Changing a nanobody's interface with ferrous iron transport protein A

The starting design was a 126-residue nanobody against ferrous iron transport protein A from a Chloroflexota bacterium. All structures and effects on binding described here were computed, not measured.

Target sequence: MVSLPPELAAKVEHAPNAPVDLIVRVKDDPSAHVHELESLGWIVRRTFSLTPSVAIKGPASASLALANKNWVLAIEEDKPVHTM

Starting nanobody: QVQLVESGGGLVQAGGSLRLSCAASGNTGSRYVVGWYRQTPGSQRELVATILIRGGSYAGNTNYVDSVKGRFTISGDNAKNTVYLQMSSLKPEDTAVYYCNLDDLDLPPGSDYDYWGQGTQVTVSS

The two are predicted to dock like this:
Amino acid sequence: MVSLPPELAAKVEHAPNAPVDLIVRVKDDPSAHVHELESLGWIVRRTFSLTPSVAIKGPASASLALANKNWVLAIEEDKPVHTM
Amino acid sequence: QVQLVESGGGLVQAGGSLRLSCAASGNTGSRYVVGWYRQTPGSQRELVATILIRGGSYAGNTNYVDSVKGRFTISGDNAKNTVYLQMSSLKPEDTAVYYCNLDDLDLPPGSDYDYWGQGTQVTVSS
């Protein structure tokens, strides 16, 4: 289980339907988790091999279940610029 | 580059139905998500429903936020490059401007690569 970034956690609490783009860093092969992510309602954009991770899109509230997966190392928003 | 045109909004009594259309023109790519969003004044735009379009086919990878599950259905006609939102059992809290978005999944997320329509007003009276 991992902590959600504060801005994402605020969306989960106050704007659960807000769209989010996330980078999920994983312990192992990211492609092994694509079907599970899709079954949880995430749209998978792509996987990254160098730092094993998955880019996904979905509602902020779906992040809660994701944070509890034993294969998840970190969750970050996939936005290099400020949220306004 | 893609242009999106929403239509089908209007005024409807609670319990009624509307069908929104999002017609896309231009080069949409082969793997993209069309999403319906809605916004009331002073609030952030909320996700409503998404459909994944892959290889020229809308294959049924659809998702809905909890507040619309069972009432709204997103579907697509890939031959017409059009995505629909069928809204049933409408409630006053569904009143909003509804926006269509296209996100090409082979490109990075962000405003430079996202396409938005201008929106269509849905008003549900009690």
């Amino acid at each position: 289980m991992v902590s959600l970034p504060p801005e994402l956690a605020a969306k989960v609490e106050h704007a659960p339907n807000a769209p989010v783009d996330l980078i999920v860093r994983v312990k192992d092969d990211p492609s092994a988790h694509v079907h599970e992510l899709e079954s949880l309602g995430w749209i998978v954009r792509r996987t990254f091999s160098l730092t094993p991770s998955v880019a996904i899109k979905g509602p902020a509230s779906a992040s809660l279940a994701l944070a509890n997966k034993n294969w998840v190392l970190a969750i970050e928003e996939d936005k290099p610029v400020h949220t306004m | 580059q893609v242009q999106l045109v929403e239509s089908g909004g209007g005024l409807v009594q609670a319990g009624g139905s509307l069908r929104l259309s999002c017609a896309a023109s231009g080069n949409t790519g082969s793997r993209y998500v069309v999403g319906w969003y809605r916004q009331t004044p002073g609030s952030q735009r909320e996700l409503v429903a998404t459909i994944l379009i892959r290889g020229g086919s809308y294959a049924g990878n659809t998702n809905y936020v909890d507040s619309v599950k069972g009432r709204f259905t997103i579907s697509g006609d890939n031959a017409k490059n059009t995505v629909y939102l069928q809204m049933s059992s409408l409630k006053p809290e569904d009143t909003a401007v509804y926006y269509c978005n296209l996100d090409d999944l082979d490109l990075p997320p962000g405003s430079d690569y996202d396409y938005w329509g201008q929106g269509t007003q849905v008003t549900v009276s009690s």

Numbering is sequential along each chain, not by an antibody scheme. The nanobody's CDR3 loop lay against the target's strands. Its Asp103 formed salt bridges with target Arg45 and Lys57, close to the like-charged target Asp21. Binder Leu105 rested on target Ile43 and Arg45, and binder Pro109 on target Asp21, Arg45 and Asp78. Binder Val33 and Thr50 also met target Ile43, while the framework reached target Asn17, Pro19, Gly41 and Pro59. Each mutant was made from and compared with the best design so far, called the reference.

1. In the computational screen, L107F/P109Y was predicted to weaken binding. In CDR3, the Leu107 backbone had hydrogen-bonded to target Arg45, which Pro109 also touched. With two aromatic replacements, the binder could not be placed reliably. Crowding was plausible, but neither change could be singled out.

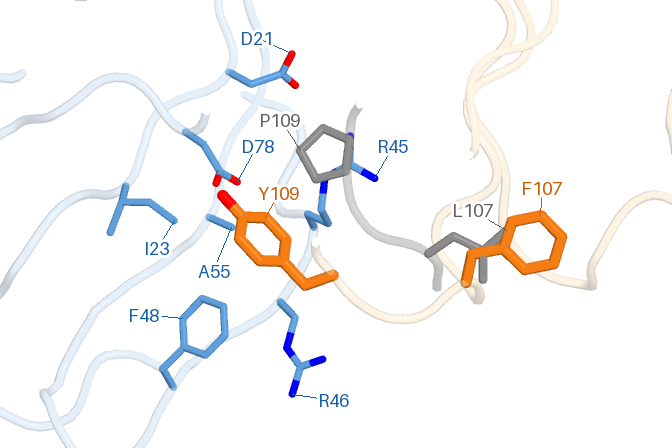
L107F/P109Y overlaid on the earlier pose near target Asp21, Arg45 and Asp78, with old side chains gray, new ones orange and target residues blue. These views use one predicted model apiece and draw its polar contacts as dashes; some don't hold up in repeat predictions, and the text doesn't count them.

2. The predicted effect of R31H was to reduce binding. Arg31 in CDR1 had hydrogen-bonded to the backbone of target Val44 and Arg45. The shorter histidine may have fallen out of reach, although the mutant's position was too uncertain to tell.

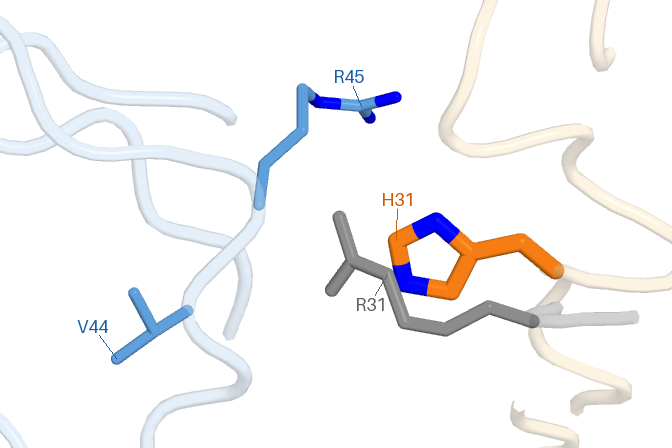
R31H beside target Val44 and Arg45.

3. Set against the reference, L105K/P109T was far inferior in modelled binding. Two nonpolar CDR3 residues that had leaned on target Arg45 became charged or polar, and no dependable complex emerged. Lysine may have been repelled by that arginine, while threonine lacked proline's rigid ring.

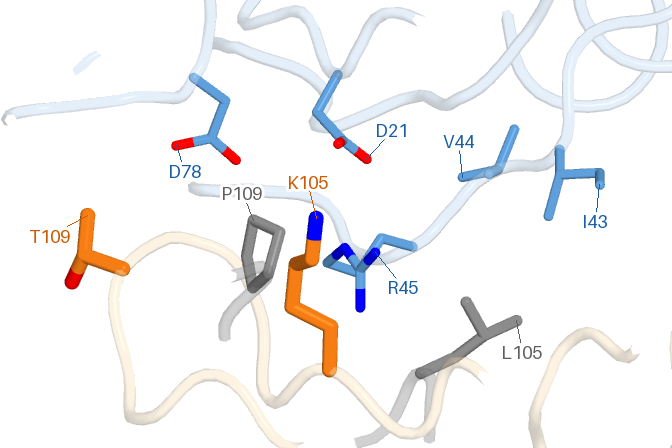
L105K/P109T overlaid on the earlier pose, with target Asp21, Ile43, Arg45 and Asp78.

4. L105Y/P108W in CDR3 was predicted to strongly disfavor binding. Binder Leu105 had covered target Ile43 and Arg45, whereas binder Pro108 only grazed that arginine. The mutant had no well-defined placement, perhaps because the loop could not accommodate the added bulk.

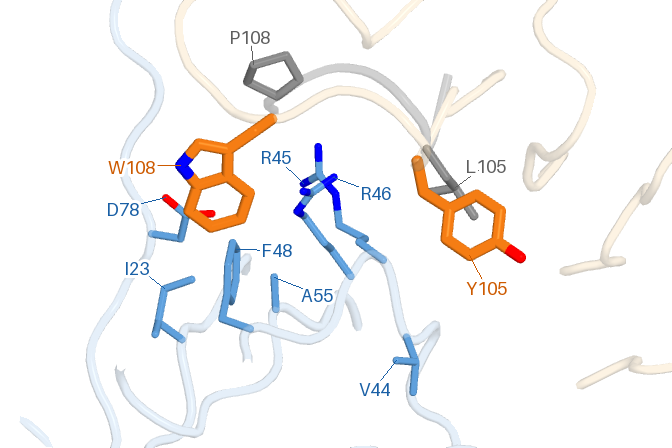
L105Y/P108W near target Val44, Arg45, Arg46 and Phe48.

5. R31H/Y32A was predicted to strengthen binding greatly and became the reference. In CDR1, His31 only brushed target Val44 and Arg45, giving up the arginine's hydrogen bonds, and neither Tyr32 nor Ala32 made steady contact. Since R31H alone had fared worse, Y32A made the difference, at least alongside His31. The contacts did not explain why, though removing the ring may have let the loop settle differently.

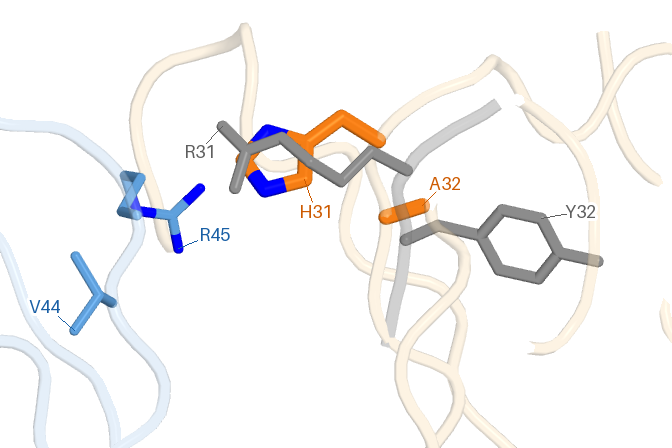
R31H/Y32A with target Val44 and Arg45.

6. Relative to the new reference, V33I/D103S sharply reduced predicted binding. Val33 in CDR1 had touched target Ile43, and Asp103 in CDR3 had paired with target Arg45 and Lys57. No trustworthy arrangement was found. Neutral serine could not replace those salt bridges, but the larger isoleucine may also have contributed.

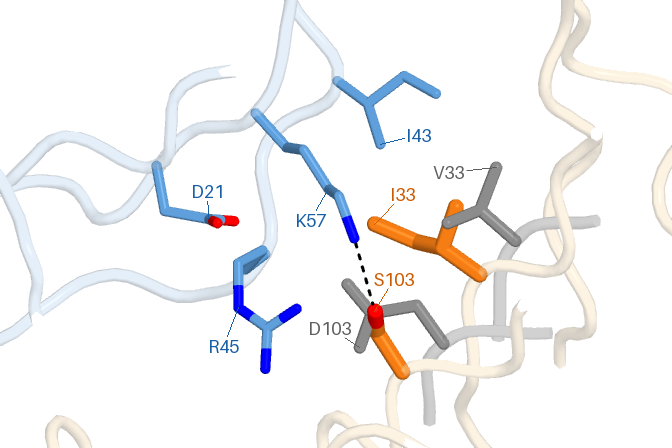
V33I/D103S with target Asp21, Ile43, Arg45 and Lys57.

7. Compared with the reference, L107H was superior in computed binding and was carried forward. This CDR3 position kept its backbone hydrogen bond to target Arg45, so the contacts left the gain unexplained. A more polar side chain may have suited a position that was not packing against the target.

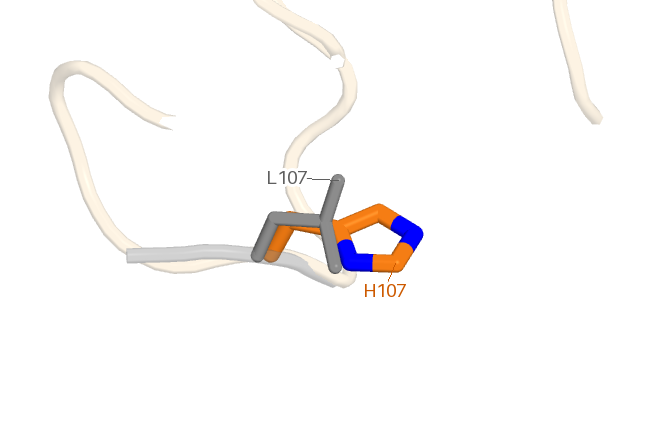
L107H, with no target residue near enough to be drawn.

8. D104Y/L105P in CDR3 was expected to heavily disfavor binding. Binder Asp104 had scarcely touched target Arg45, whereas Tyr104 made a backbone hydrogen bond to it. Binder Pro105 still met that arginine but lost leucine's contact with target Ile43. Elsewhere, binder Asn61 gained a hydrogen bond to target Glu38, and binder Val65 reached target Pro59. Lost hydrophobic packing or an altered loop shape may have outweighed these additions.

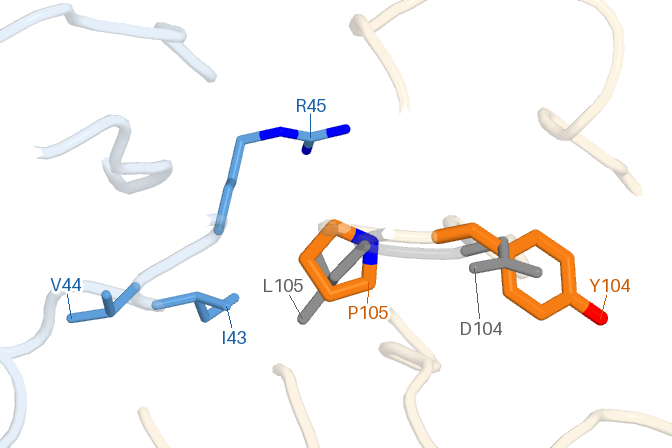
D104Y/L105P beside target Ile43, Val44 and Arg45.

9. In the screen, L105Y was predicted to weaken binding severely. This change alone left the binder without a reliable placement. Leucine's seat on target Ile43 and Arg45 apparently did not suit a longer, flat ring with a polar tip.

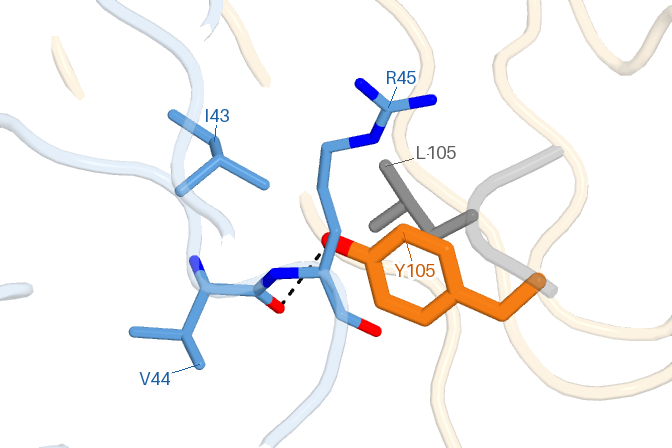
L105Y with target Ile43, Val44 and Arg45.

10. The computed effect of D103L/P109L was a large reduction in binding. These CDR3 changes removed both the charge that had paired with target Arg45 and Lys57 and the ring that had lain against target Asp21, Arg45 and Asp78. The resulting complex was uncertain, but two leucines were probably a poor match for so charged a surface.

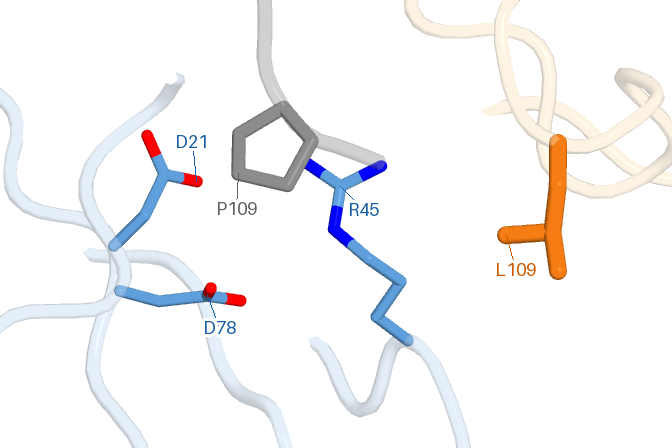
P109L overlaid on the earlier pose, with target Asp21, Arg45 and Asp78.

11. Judged against the reference, L105D/P109Y was far inferior in predicted binding, and its orientation could not be established. Binder Asp105 brought a charge where leucine had covered target Ile43, and binder Tyr109 added bulk where proline had met target Arg45. Either could have been responsible.

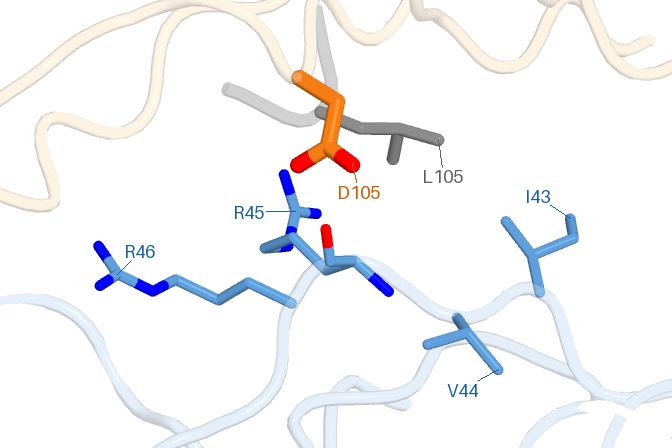
L105D overlaid on the earlier pose, near target Ile43 and Arg45.

12. V33E in CDR1 was predicted to strongly disfavor binding. The glutamate kept valine's contact with target Ile43 and added a salt bridge to target Lys57. However, binder Thr50 lost its packing against target Ile43, as did binder Leu47 against target Gly58. The new ion pair seemingly did not repay the disturbed packing and the cost of stripping water from a charge.

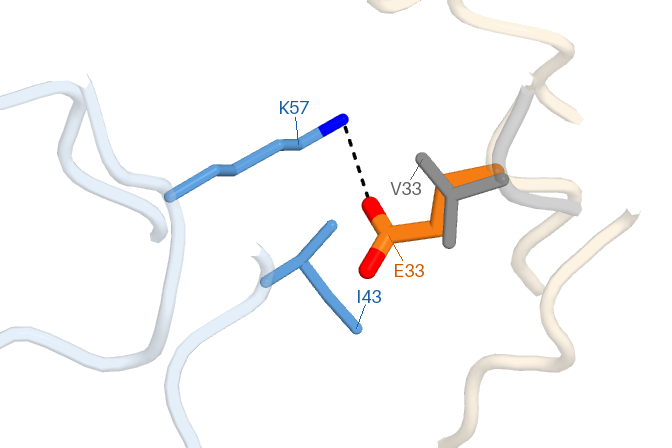
V33E with target Ile43 and Lys57.

13. V33L/L52A was predicted to weaken binding greatly. Binder Leu33 still touched target Ile43, but Ala52 in CDR2 lost leucine's faint contact with that residue, and binder Thr50 also lost its hold there. As with V33E, a longer side chain at position 33 may have displaced its neighbors, although L52A could have shared the blame.

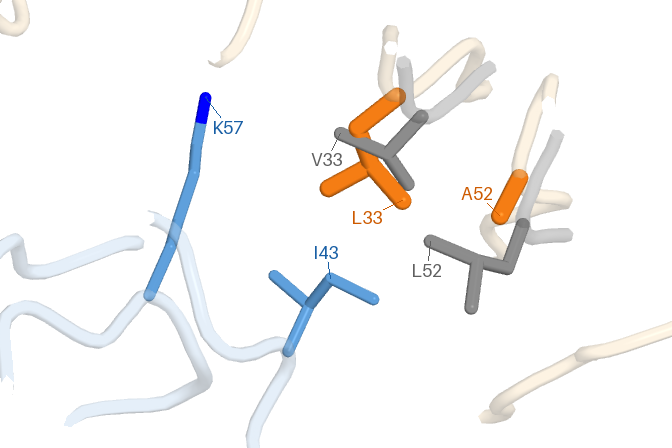
V33L/L52A near target Ile43 and Lys57.

14. The modelled effect of P109W was to reduce binding sharply. Proline had fitted against target Asp21, Arg45 and Asp78, whereas tryptophan yielded no credible complex. This single change suggested that CDR3 needed proline's compactness, its backbone constraint, or both.

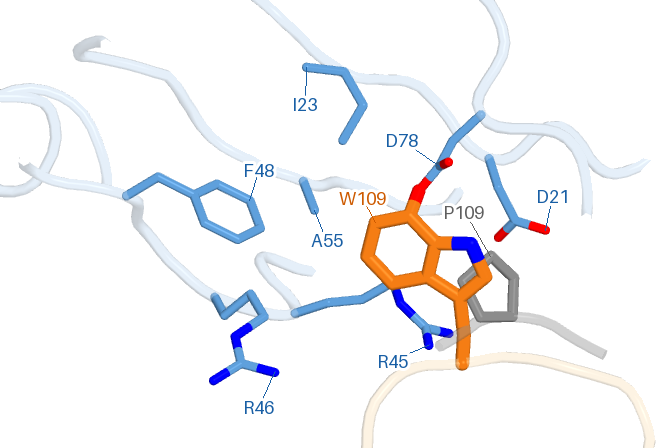
P109W near target Asp21, Arg45, Phe48 and Asp78.

15. Set beside the reference, H31I/R54N was far inferior in computed binding. Binder Ile31 lost histidine's light touch on target Val44 and Arg45, and Asn54 in CDR2 lost arginine's salt bridge to target Glu38. Binder Leu105 also slipped off target Ile43, although binder Val65 gained target Pro59. The lost ion pair and packing were both plausible causes.

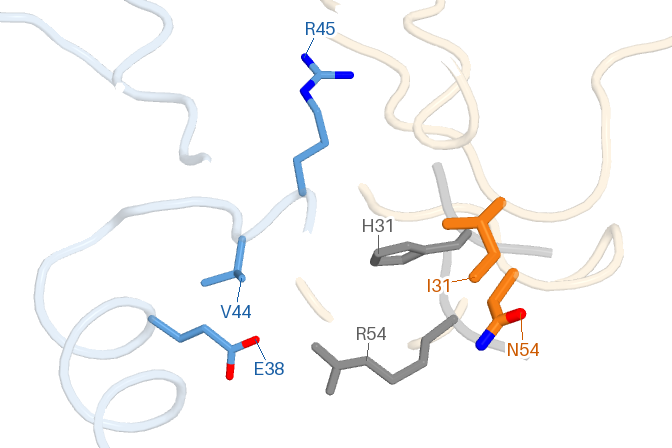
H31I/R54N with target Glu38, Val44 and Arg45.

16. L105D in CDR3 was predicted to heavily disfavor binding, and no secure placement emerged. Aspartate might in principle have paired with target Arg45, but a short, charged side chain was probably no substitute for leucine against target Ile43.

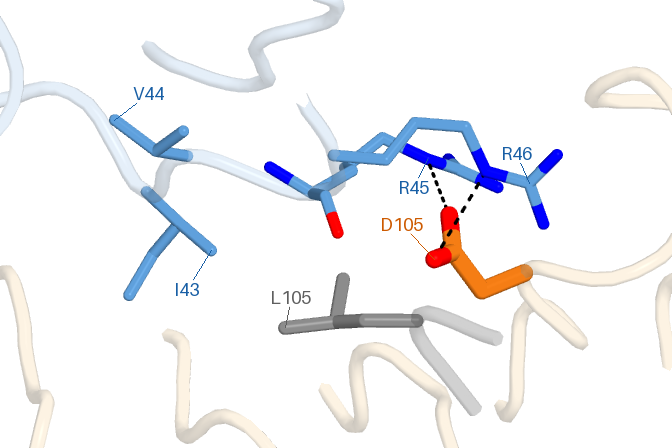
L105D beside target Ile43, Val44, Arg45 and Arg46.

17. In the screen, N101W/P109H was predicted to weaken binding severely. In CDR3, Asn101 had only skimmed target Lys57, while Pro109 had nestled against target Asp21, Arg45 and Asp78. Both replacements were larger and may have distorted the loop, but the model was too uncertain to show new contacts.

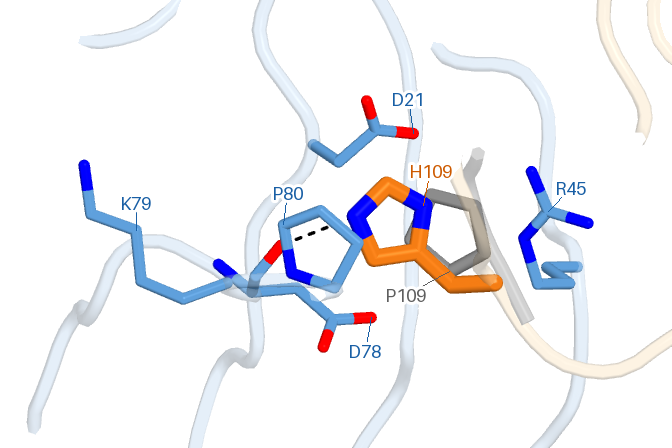
P109H near target Asp21, Arg45, Asp78 and Pro80.

18. The predicted effect of T28I/L52S was to improve binding, and this mutant became the reference. Position 28 in CDR1 made no steady contact before or after, and Ser52 in CDR2 gave up a marginal one with target Ile43. Binder Val65 gained packing against target Pro59, but that had also appeared in mutants 8 and 15, so the contacts alone did not account for the improvement.

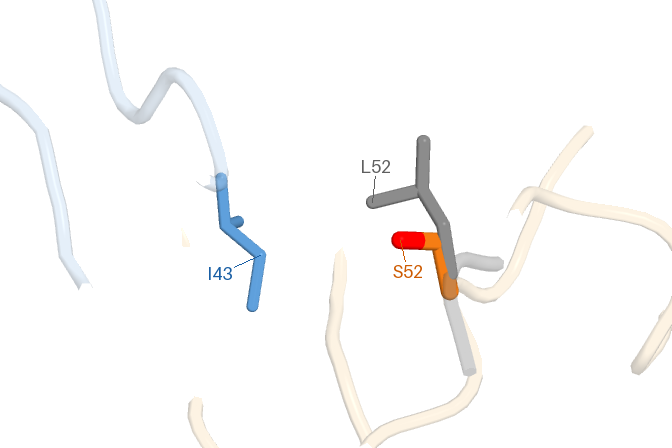
L52S with target Ile43.

19. Against this reference, L105K was far inferior in predicted binding, with no reliable bound arrangement. Lysine brought a positive charge where leucine had touched target Ile43 and the positive target Arg45. Together with L105Y and L105D, this suggested a need for leucine's nonpolar shape.

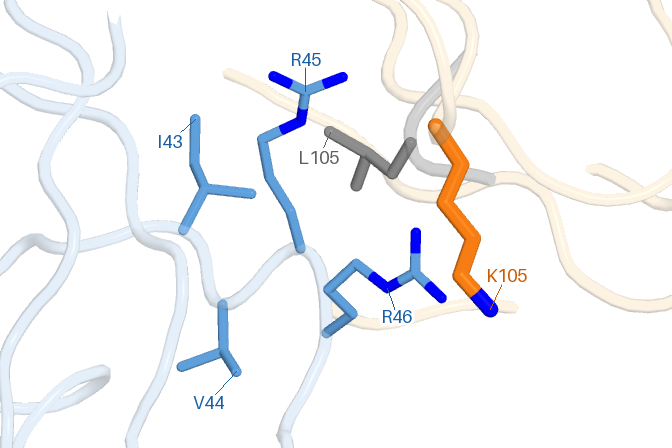
L105K with target Ile43, Val44, Arg45 and Arg46.

The best design overall was mutant 18, which carried T28I/R31H/Y32A/L52S/L107H. Its interface was modelled with confidence, and its predicted binding was far better than that of the starting design.

Final nanobody: QVQLVESGGGLVQAGGSLRLSCAASGNIGSHAVVGWYRQTPGSQRELVATISIRGGSYAGNTNYVDSVKGRFTISGDNAKNTVYLQMSSLKPEDTAVYYCNLDDLDHPPGSDYDYWGQGTQVTVSS

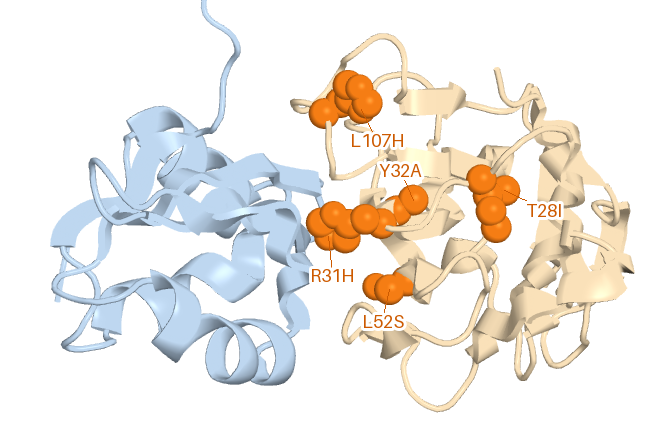
The whole final complex, with the target pale blue, the binder pale orange and side chains that differ from the start as orange spheres.

The predictions favored a binder that covered target Ile43 and surrounded target Arg45. The clearest preferences, each supported by single changes, were for nonpolar leucine at binder position 105, compact proline at 109 and small, uncharged valine at 33. Paired changes also pointed, less firmly, to binder Asp103 opposite target Arg45 and Lys57, and binder Arg54 opposite target Glu38.

Around this core, the final binder kept Thr50 on target Ile43 and a backbone hydrogen bond from His107 to target Arg45. Its framework residues Glu46, Leu47, Val65 and Ser67 gathered around target Asn17, and its Tyr37 met target Pro19 and Lys57, but none of these framework positions was varied.

The predicted gains came from side chains with little or no final contact: alanine at binder position 32 alongside histidine at 31, histidine at 107, and isoleucine at 28 together with serine at 52. The predictions disfavored a charge or tyrosine at 105, bulk at 109 and probably longer side chains at 33, even when one added a salt bridge.